Interviewer: A leucine near the end of the chain stands out at this site on the UPF0235 protein Dalk_4809, from Desulfobacterales. We have a nanobody against it, numbered sequentially rather than by an antibody scheme.

Target: MMPGLVAEKDGGLVFPIKVLPRSSVNAVVGLQDGALKIKLKAPPVGGAANKMCIQFLAKTLKLPKSSIKILSGETGRSKQIMVRPREEGSKKELARLRKIIEELAV

Starting nanobody: QVQLVESGGGLVQAGGSLRLSCAASGIGVRKMDIAWYRQDPGKQRALVARIRFLGSTDYDDSVKGRFTISRDNAKNTVHLQMNSLKPEDTAVYYCNATPVGNDEQYWGQGTQVTVSS

Here is the predicted structure of the unmutated complex.
Amino acid sequence: MMPGLVAEKDGGLVFPIKVLPRSSVNAVVGLQDGALKIKLKAPPVGGAANKMCIQFLAKTLKLPKSSIKILSGETGRSKQIMVRPREEGSKKELARLRKIIEELAV
Amino acid sequence: QVQLVESGGGLVQAGGSLRLSCAASGIGVRKMDIAWYRQDPGKQRALVARIRFLGSTDYDDSVKGRFTISRDNAKNTVHLQMNSLKPEDTAVYYCNATPVGNDEQYWGQGTQVTVSS
């Protein structure tokens, strides 16, 4: 049960993540403290983890990288992420993105 | 590291059935796109069946209605149930996995399926 993980805002979706850098694999590994826990290969320095995070989410959600923003927590492991649909105003795209994010949390 | 181990191939008469299994380790099959490919001598591997992360499936037209791909998250395996086998189904079959959010693909060793007429 994942009520409240993903919020709709300004035509996009917002959700919290927690990043574990210096991992052997890029993967979503479930929830931690209500946030989507994501392992990333990148070291935790110089913005490398943030860049890899955006790249990983873009591949996972099938979005261009420009559709993904770190709203807060850019220097920390706990971040708020916004993603926007490929087609502005598309309810179908929002549903697709929400389904992927919620299924990754299981 | 992701590893895939295939089993279930063999020799069967036309009209028979086989069940291929692909056991995964390293990452759960729940968070992967997993597919079966076939390879004929001198040709590139061709998609036979795929089960995507969210559960949707795709089949090559030649196997629709005869083959069924399925995923067992508890046993961390993916299966290909092959019914009504034909001699033209004879090939080496490979399990292929792509963890969600990654470009890297993983392959099993391949298993021979031989259908005699």

How do they meet?

Designer: Every structure and binding outcome here comes from a model, not a measurement. That leucine is the target's Leu104, in a helix, and the binder's Lys31 in CDR1 and Phe53 in CDR2 both rest against it. CDR3 reaches the target's Asn26, Lys59 and Thr60. Each round edits the binder and is compared with the reference, the best design so far.

Interviewer: Do aspartate in place of Phe53 and phenylalanine in place of Leu54 cost us any binding?

Designer: Yes, a great deal is predicted to be lost. In the reference, Phe53 lies on the target's Ile100, Glu103 and Leu104, and Leu54 on Glu103. The variant has no reliable pose. A carboxylate probably suits that greasy, acid-edged patch poorly, though either edit could be responsible.

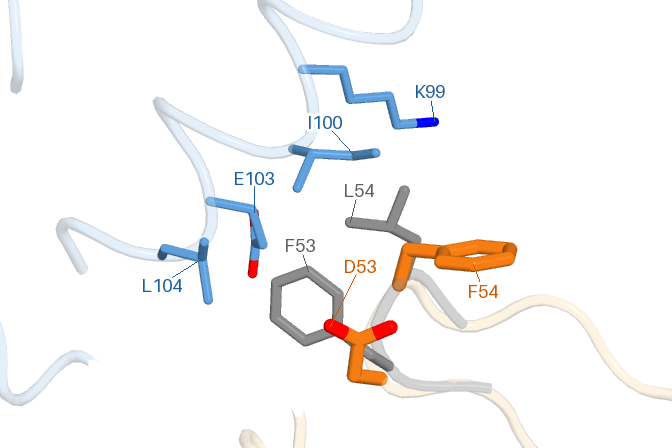
Aspartate at 53 and phenylalanine at 54, overlaid on the reference pose near the target's Ile100, Glu103 and Leu104, with old side chains gray, new ones orange and target residues blue. Here and below, any dashes link polar atoms that lie close in one sampled model; the text goes by what most predictions agree on, which may be fewer bonds.

Interviewer: What do isoleucine in place of Val100 and valine in place of Asn102 do to affinity?

Designer: They lower it, in the prediction. Binder position 100 moves from the target's Thr60 to Leu104, and Val102 only grazes the surface where asparagine hydrogen-bonded to Asn26's backbone. The pose shifts: the binder's Asp33 pairs with the target's Lys62, and Leu54 reaches the target's Arg96 and Ile100. Those gains apparently don't repay Lys31 losing its backbone hydrogen bonds and Phe53 leaving Leu104.

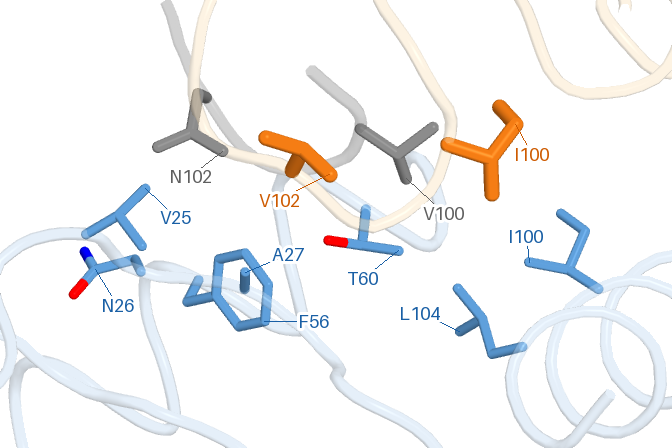
Isoleucine at 100 and valine at 102, with the target's Asn26, Thr60 and Leu104.

Interviewer: What happens if we go with phenylalanine in place of Leu54 and serine in place of Gly101?

Designer: Predicted binding gets much weaker. Leu54 normally leans on the target's Glu103, while Gly101, in CDR3, brushes its Phe56, Lys59 and Thr60. No convincing pose emerges, so I can't say whether the larger ring or the side chain added to glycine does the harm.

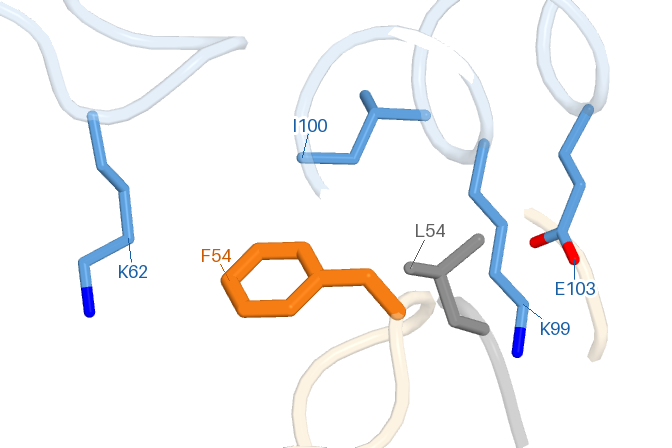
Phenylalanine at 54, near the target's Lys99, Ile100 and Glu103.

Interviewer: Does the variant with valine in place of Arg30 and threonine in place of Lys31 bind less well than the reference?

Designer: Yes, far less well by prediction. Arg30 sits against the target's Val106, and Lys31 hydrogen-bonds to the backbone of Val28 and Leu104. The model can't place the variant with confidence. Short, branched side chains plausibly lack the reach for those contacts.

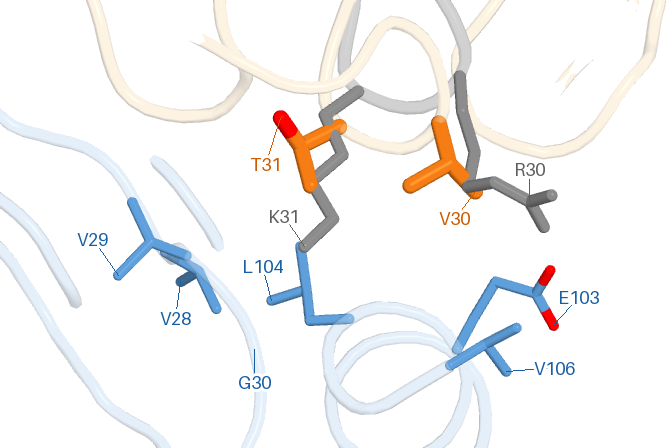
Valine at 30 and threonine at 31, with the target's Val28, Leu104 and Val106.

Interviewer: Is there a cost to tyrosine in place of Gly101 and glutamine in place of Asn102?

Designer: Yes, a large predicted loss, with no dependable pose. A bulky ring may not fit where glycine skims the target's helix, and the longer glutamine might miss asparagine's hydrogen bond to the target's Asn26.

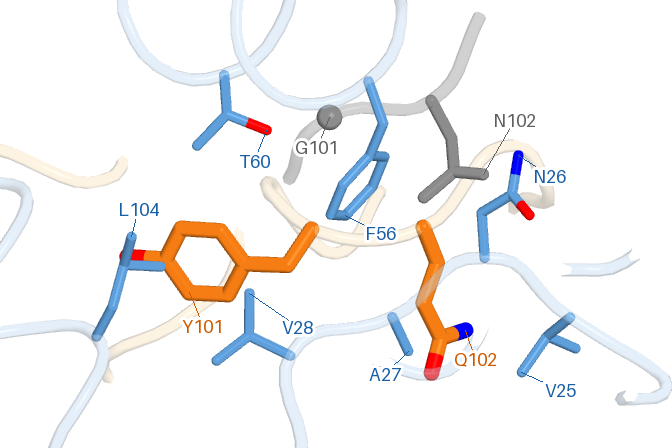
Tyrosine at 101 and glutamine at 102, with the target's Asn26, Phe56 and Thr60.

Interviewer: How does affinity respond to threonine in place of Arg30 and isoleucine in place of Gly101?

Designer: Computed affinity drops sharply, and the pose is uncertain. Threonine may fall short of the target's Val106, which arginine touches. Isoleucine would suit the target's Phe56 chemically, but there may be no room for it.

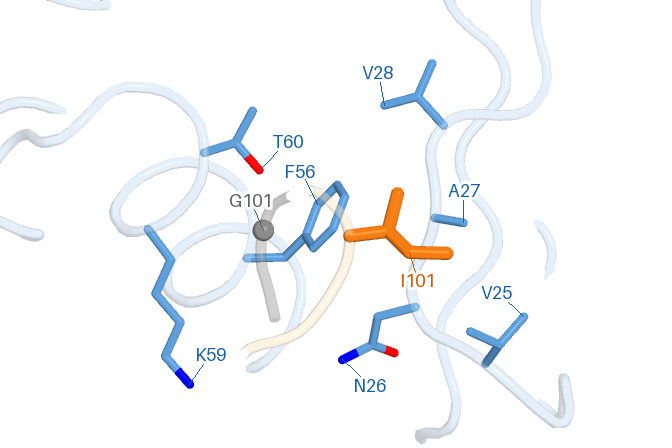
Isoleucine at 101, overlaid on the reference pose near the target's Phe56, Lys59 and Thr60.

Interviewer: What happens with phenylalanine in place of Ile27 and tyrosine in place of Gly101?

Designer: Binding is expected to weaken greatly. Ile27, in CDR1, makes a nonpolar contact with the target's Val25, and the variant gives no settled pose to compare. Tyrosine at 101 has already accompanied a large loss, so this says little about position 27.

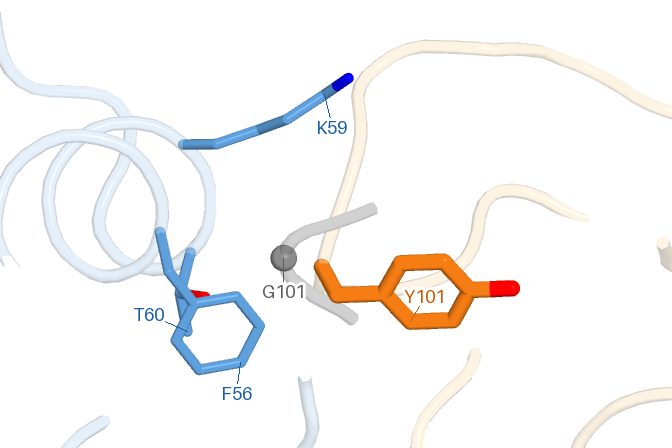
Tyrosine at 101, beside the target's Phe56, Lys59 and Thr60.

Interviewer: With arginine in place of Lys31 and serine in place of Asn102, does the nanobody bind less well?

Designer: No, it's predicted to bind better, and this becomes the reference. Arg31 keeps the contact with the target's Leu104 and adds packing against Val28 and Val29. It hydrogen-bonds to the backbone of Leu104 and Val106, where lysine used Val28 and Leu104. Its broad, flat tip can offer both hydrogen bond donors and a packing surface.

Ser102 keeps the bond to the target's Asn26, and its own backbone now bonds to Lys59. The binder's Val100 gains contact with Leu104, while Asp103 stops packing against Lys59 but keeps their salt bridge. Either edit, or both, could account for the gain.

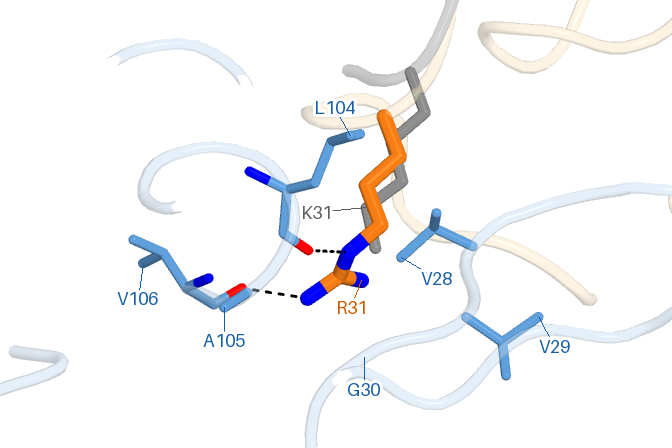
Arginine at 31, with the target's Val28, Val29, Leu104 and Val106.

Interviewer: Do valine in place of Arg31 and tyrosine in place of Gly101 cost us anything?

Designer: Yes, modelled binding falls steeply, leaving no trustworthy pose. Valine's side chain can't make arginine's hydrogen bonds to the target's backbone, and tyrosine may again crowd the helix.

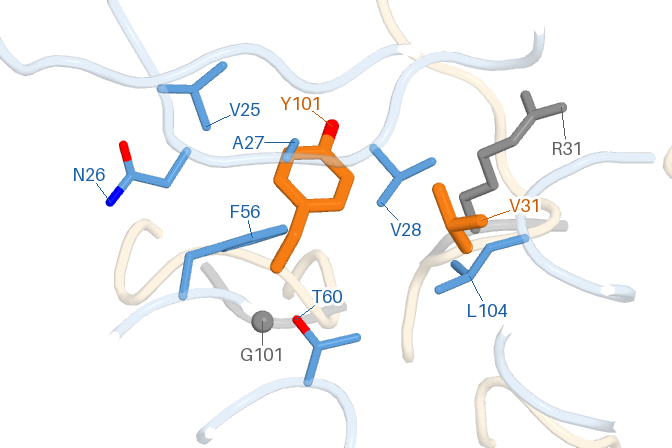
Valine at 31 and tyrosine at 101, overlaid on the reference pose near the target's Val28, Phe56 and Leu104.

Interviewer: What do isoleucine in place of Thr98 and aspartate in place of Glu104 do to affinity?

Designer: They raise predicted affinity, and both go into the new reference. In CDR3, position 98 has no lasting contact with the target before or after, and Asp104 forms the same salt bridge to the target's Lys41 as glutamate. The contacts don't explain the gain.

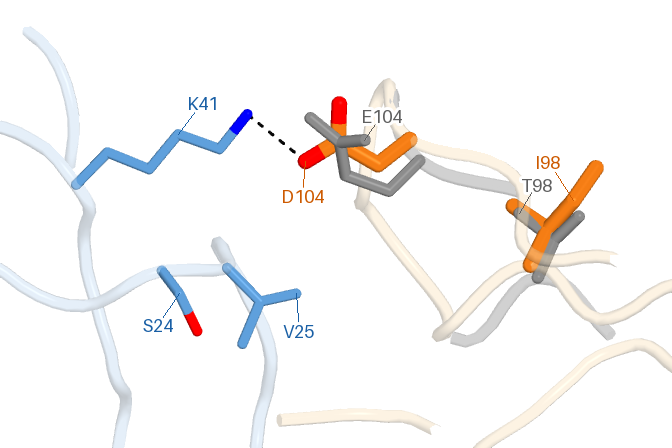
Isoleucine at 98 and aspartate at 104, with the target's Ser24, Val25 and Lys41.

Interviewer: What if we go with leucine in place of Phe53 and valine in place of Gly101?

Designer: Binding gets much weaker in the model, which finds no firm pose. Leucine stays hydrophobic but may cover less of the target's Ile100 and Leu104 than the ring does. With Gly101 also replaced, I can't tell whether leucine alone would be tolerated.

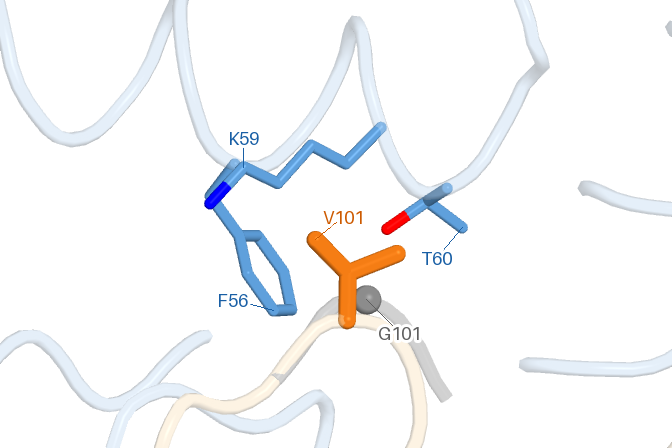
Valine at 101, beside the target's Phe56, Lys59 and Thr60.

Interviewer: Does the variant with leucine in place of Arg31 and glutamate in place of Phe53 bind less well?

Designer: Yes, it's predicted to bind far less well, and can't be placed reliably. Both original residues press on the target's Leu104. Leucine gives up arginine's hydrogen bond donors, and glutamate would bring negative charge close to the target's Glu103, so both edits are plausible causes.

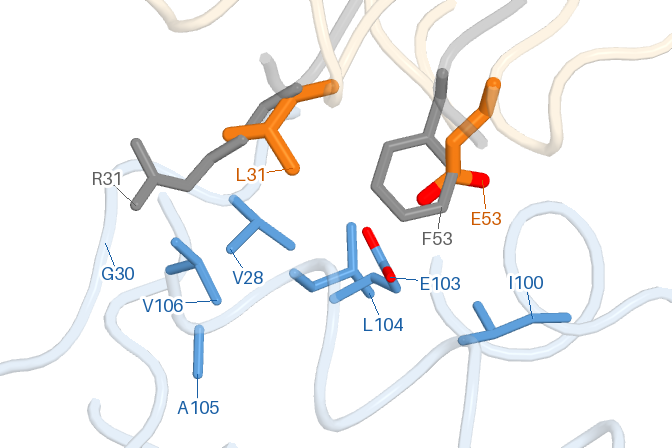
Leucine at 31 and glutamate at 53, with the target's Ile100, Glu103, Leu104 and Val106.

Interviewer: Do we lose anything with aspartate in place of Pro99 and histidine in place of Gly101?

Designer: Yes, the computed loss is large, and the pose is unresolved. The binder's Pro99 only lightly touches the target's Val25, Asn26 and Ala27. Proline restricts the backbone and glycine allows unusual turns, so replacing them may reshape CDR3.

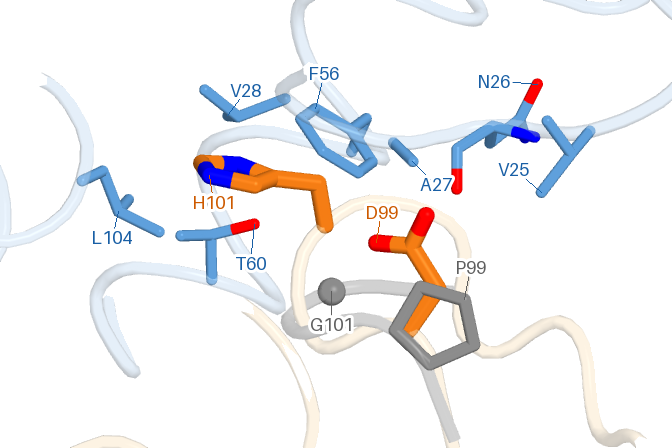
Aspartate at 99 and histidine at 101, overlaid on the reference pose near the target's Val25, Asn26 and Phe56.

Interviewer: What do phenylalanine in place of Val29 and histidine in place of Arg31 do to affinity?

Designer: They lower predicted affinity. Binder position 29 has no consistent target contact either way. His31 still touches the target's Leu104 and hydrogen-bonds to the backbone of Val28, Leu104 and Val106. But arginine's packing against the target's Val28 and Val29 is gone, and the binder's Val100 leaves Leu104. That suggests packing matters alongside hydrogen bonds, though an indirect effect of the phenylalanine is possible.

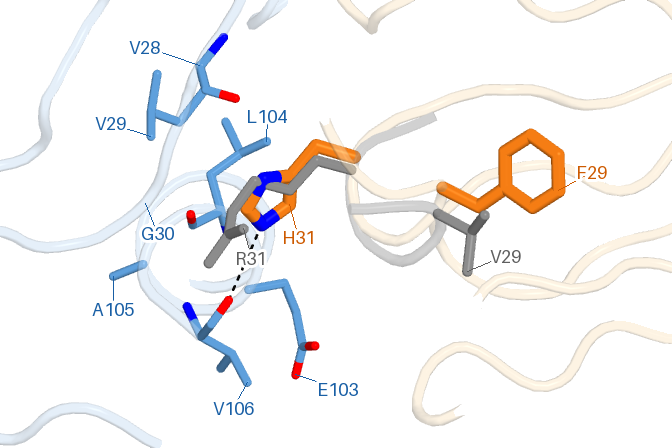
Phenylalanine at 29 and histidine at 31, with the target's Val28, Val29, Leu104 and Val106.

Interviewer: What happens to binding with glutamine in place of Pro99 and alanine in place of Gly101?

Designer: It's predicted to weaken greatly, with no credible pose. Both original residues only skim the target. Alanine adds just a methyl group, so glycine's backbone freedom may matter as well as its size, although losing the proline could also explain this.

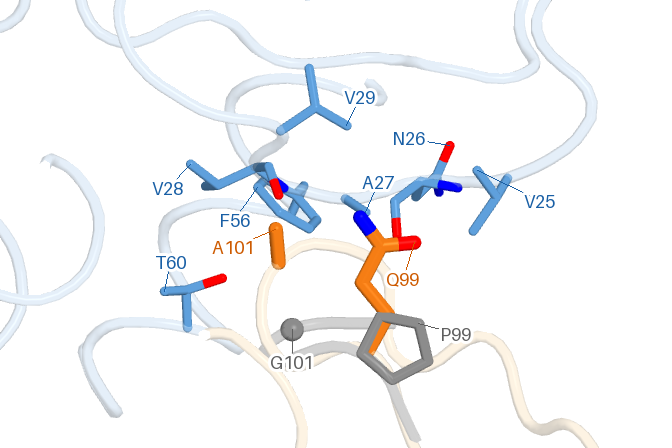
Glutamine at 99 and alanine at 101, overlaid on the reference pose near the target's Val25, Asn26 and Phe56.

Interviewer: Does the variant with tyrosine in place of Met32 and threonine in place of Asp103 bind less well?

Designer: Yes, less well according to the model. Position 32, in CDR1, makes no sustained target contact with either side chain. Thr103 touches the target's Lys59 but, being neutral, can't keep aspartate's salt bridge. That is the likelier cause, though the edits come together.

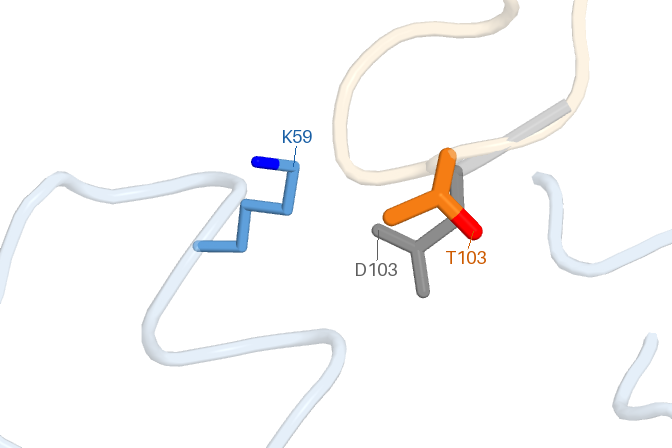
Threonine at 103, beside the target's Lys59.

Interviewer: Which design comes out best?

Designer: The one carrying Arg31, Ile98, Ser102 and Asp104. It's predicted to bind far better than the start, with a confidently modelled interface.

Final nanobody: QVQLVESGGGLVQAGGSLRLSCAASGIGVRRMDIAWYRQDPGKQRALVARIRFLGSTDYDDSVKGRFTISRDNAKNTVHLQMNSLKPEDTAVYYCNAIPVGSDDQYWGQGTQVTVSS

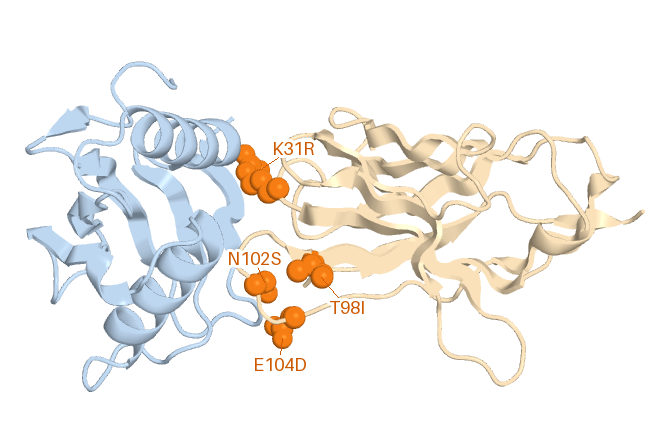
The whole final complex, with the target pale blue, the binder pale orange and the side chains that differ from the start as orange spheres.

Interviewer: So what does this target want from a binder?

Designer: The predictions favor surrounding the target's Leu104 with the binder's Arg31, Phe53 and Val100. Position 31 does best with a long side chain that both packs and donates hydrogen bonds to backbone, and 53 with its aromatic ring. At the edges, the binder's Ile27, Arg30 and Leu54 rest on the target's Val25, Val106 and Glu103. In CDR3, the predictions favor a small polar residue at 102 for the target's Asn26, and acids at 103 and 104 for its Lys59 and Lys41.

They disfavor short or purely hydrophobic residues at 31, acids at 53, phenylalanine at 54 and replacing Pro99. Since the edits all come in pairs, these preferences are inferences. The most consistent is to keep Gly101: every variant that replaces it, even with alanine or serine, is predicted to bind far worse.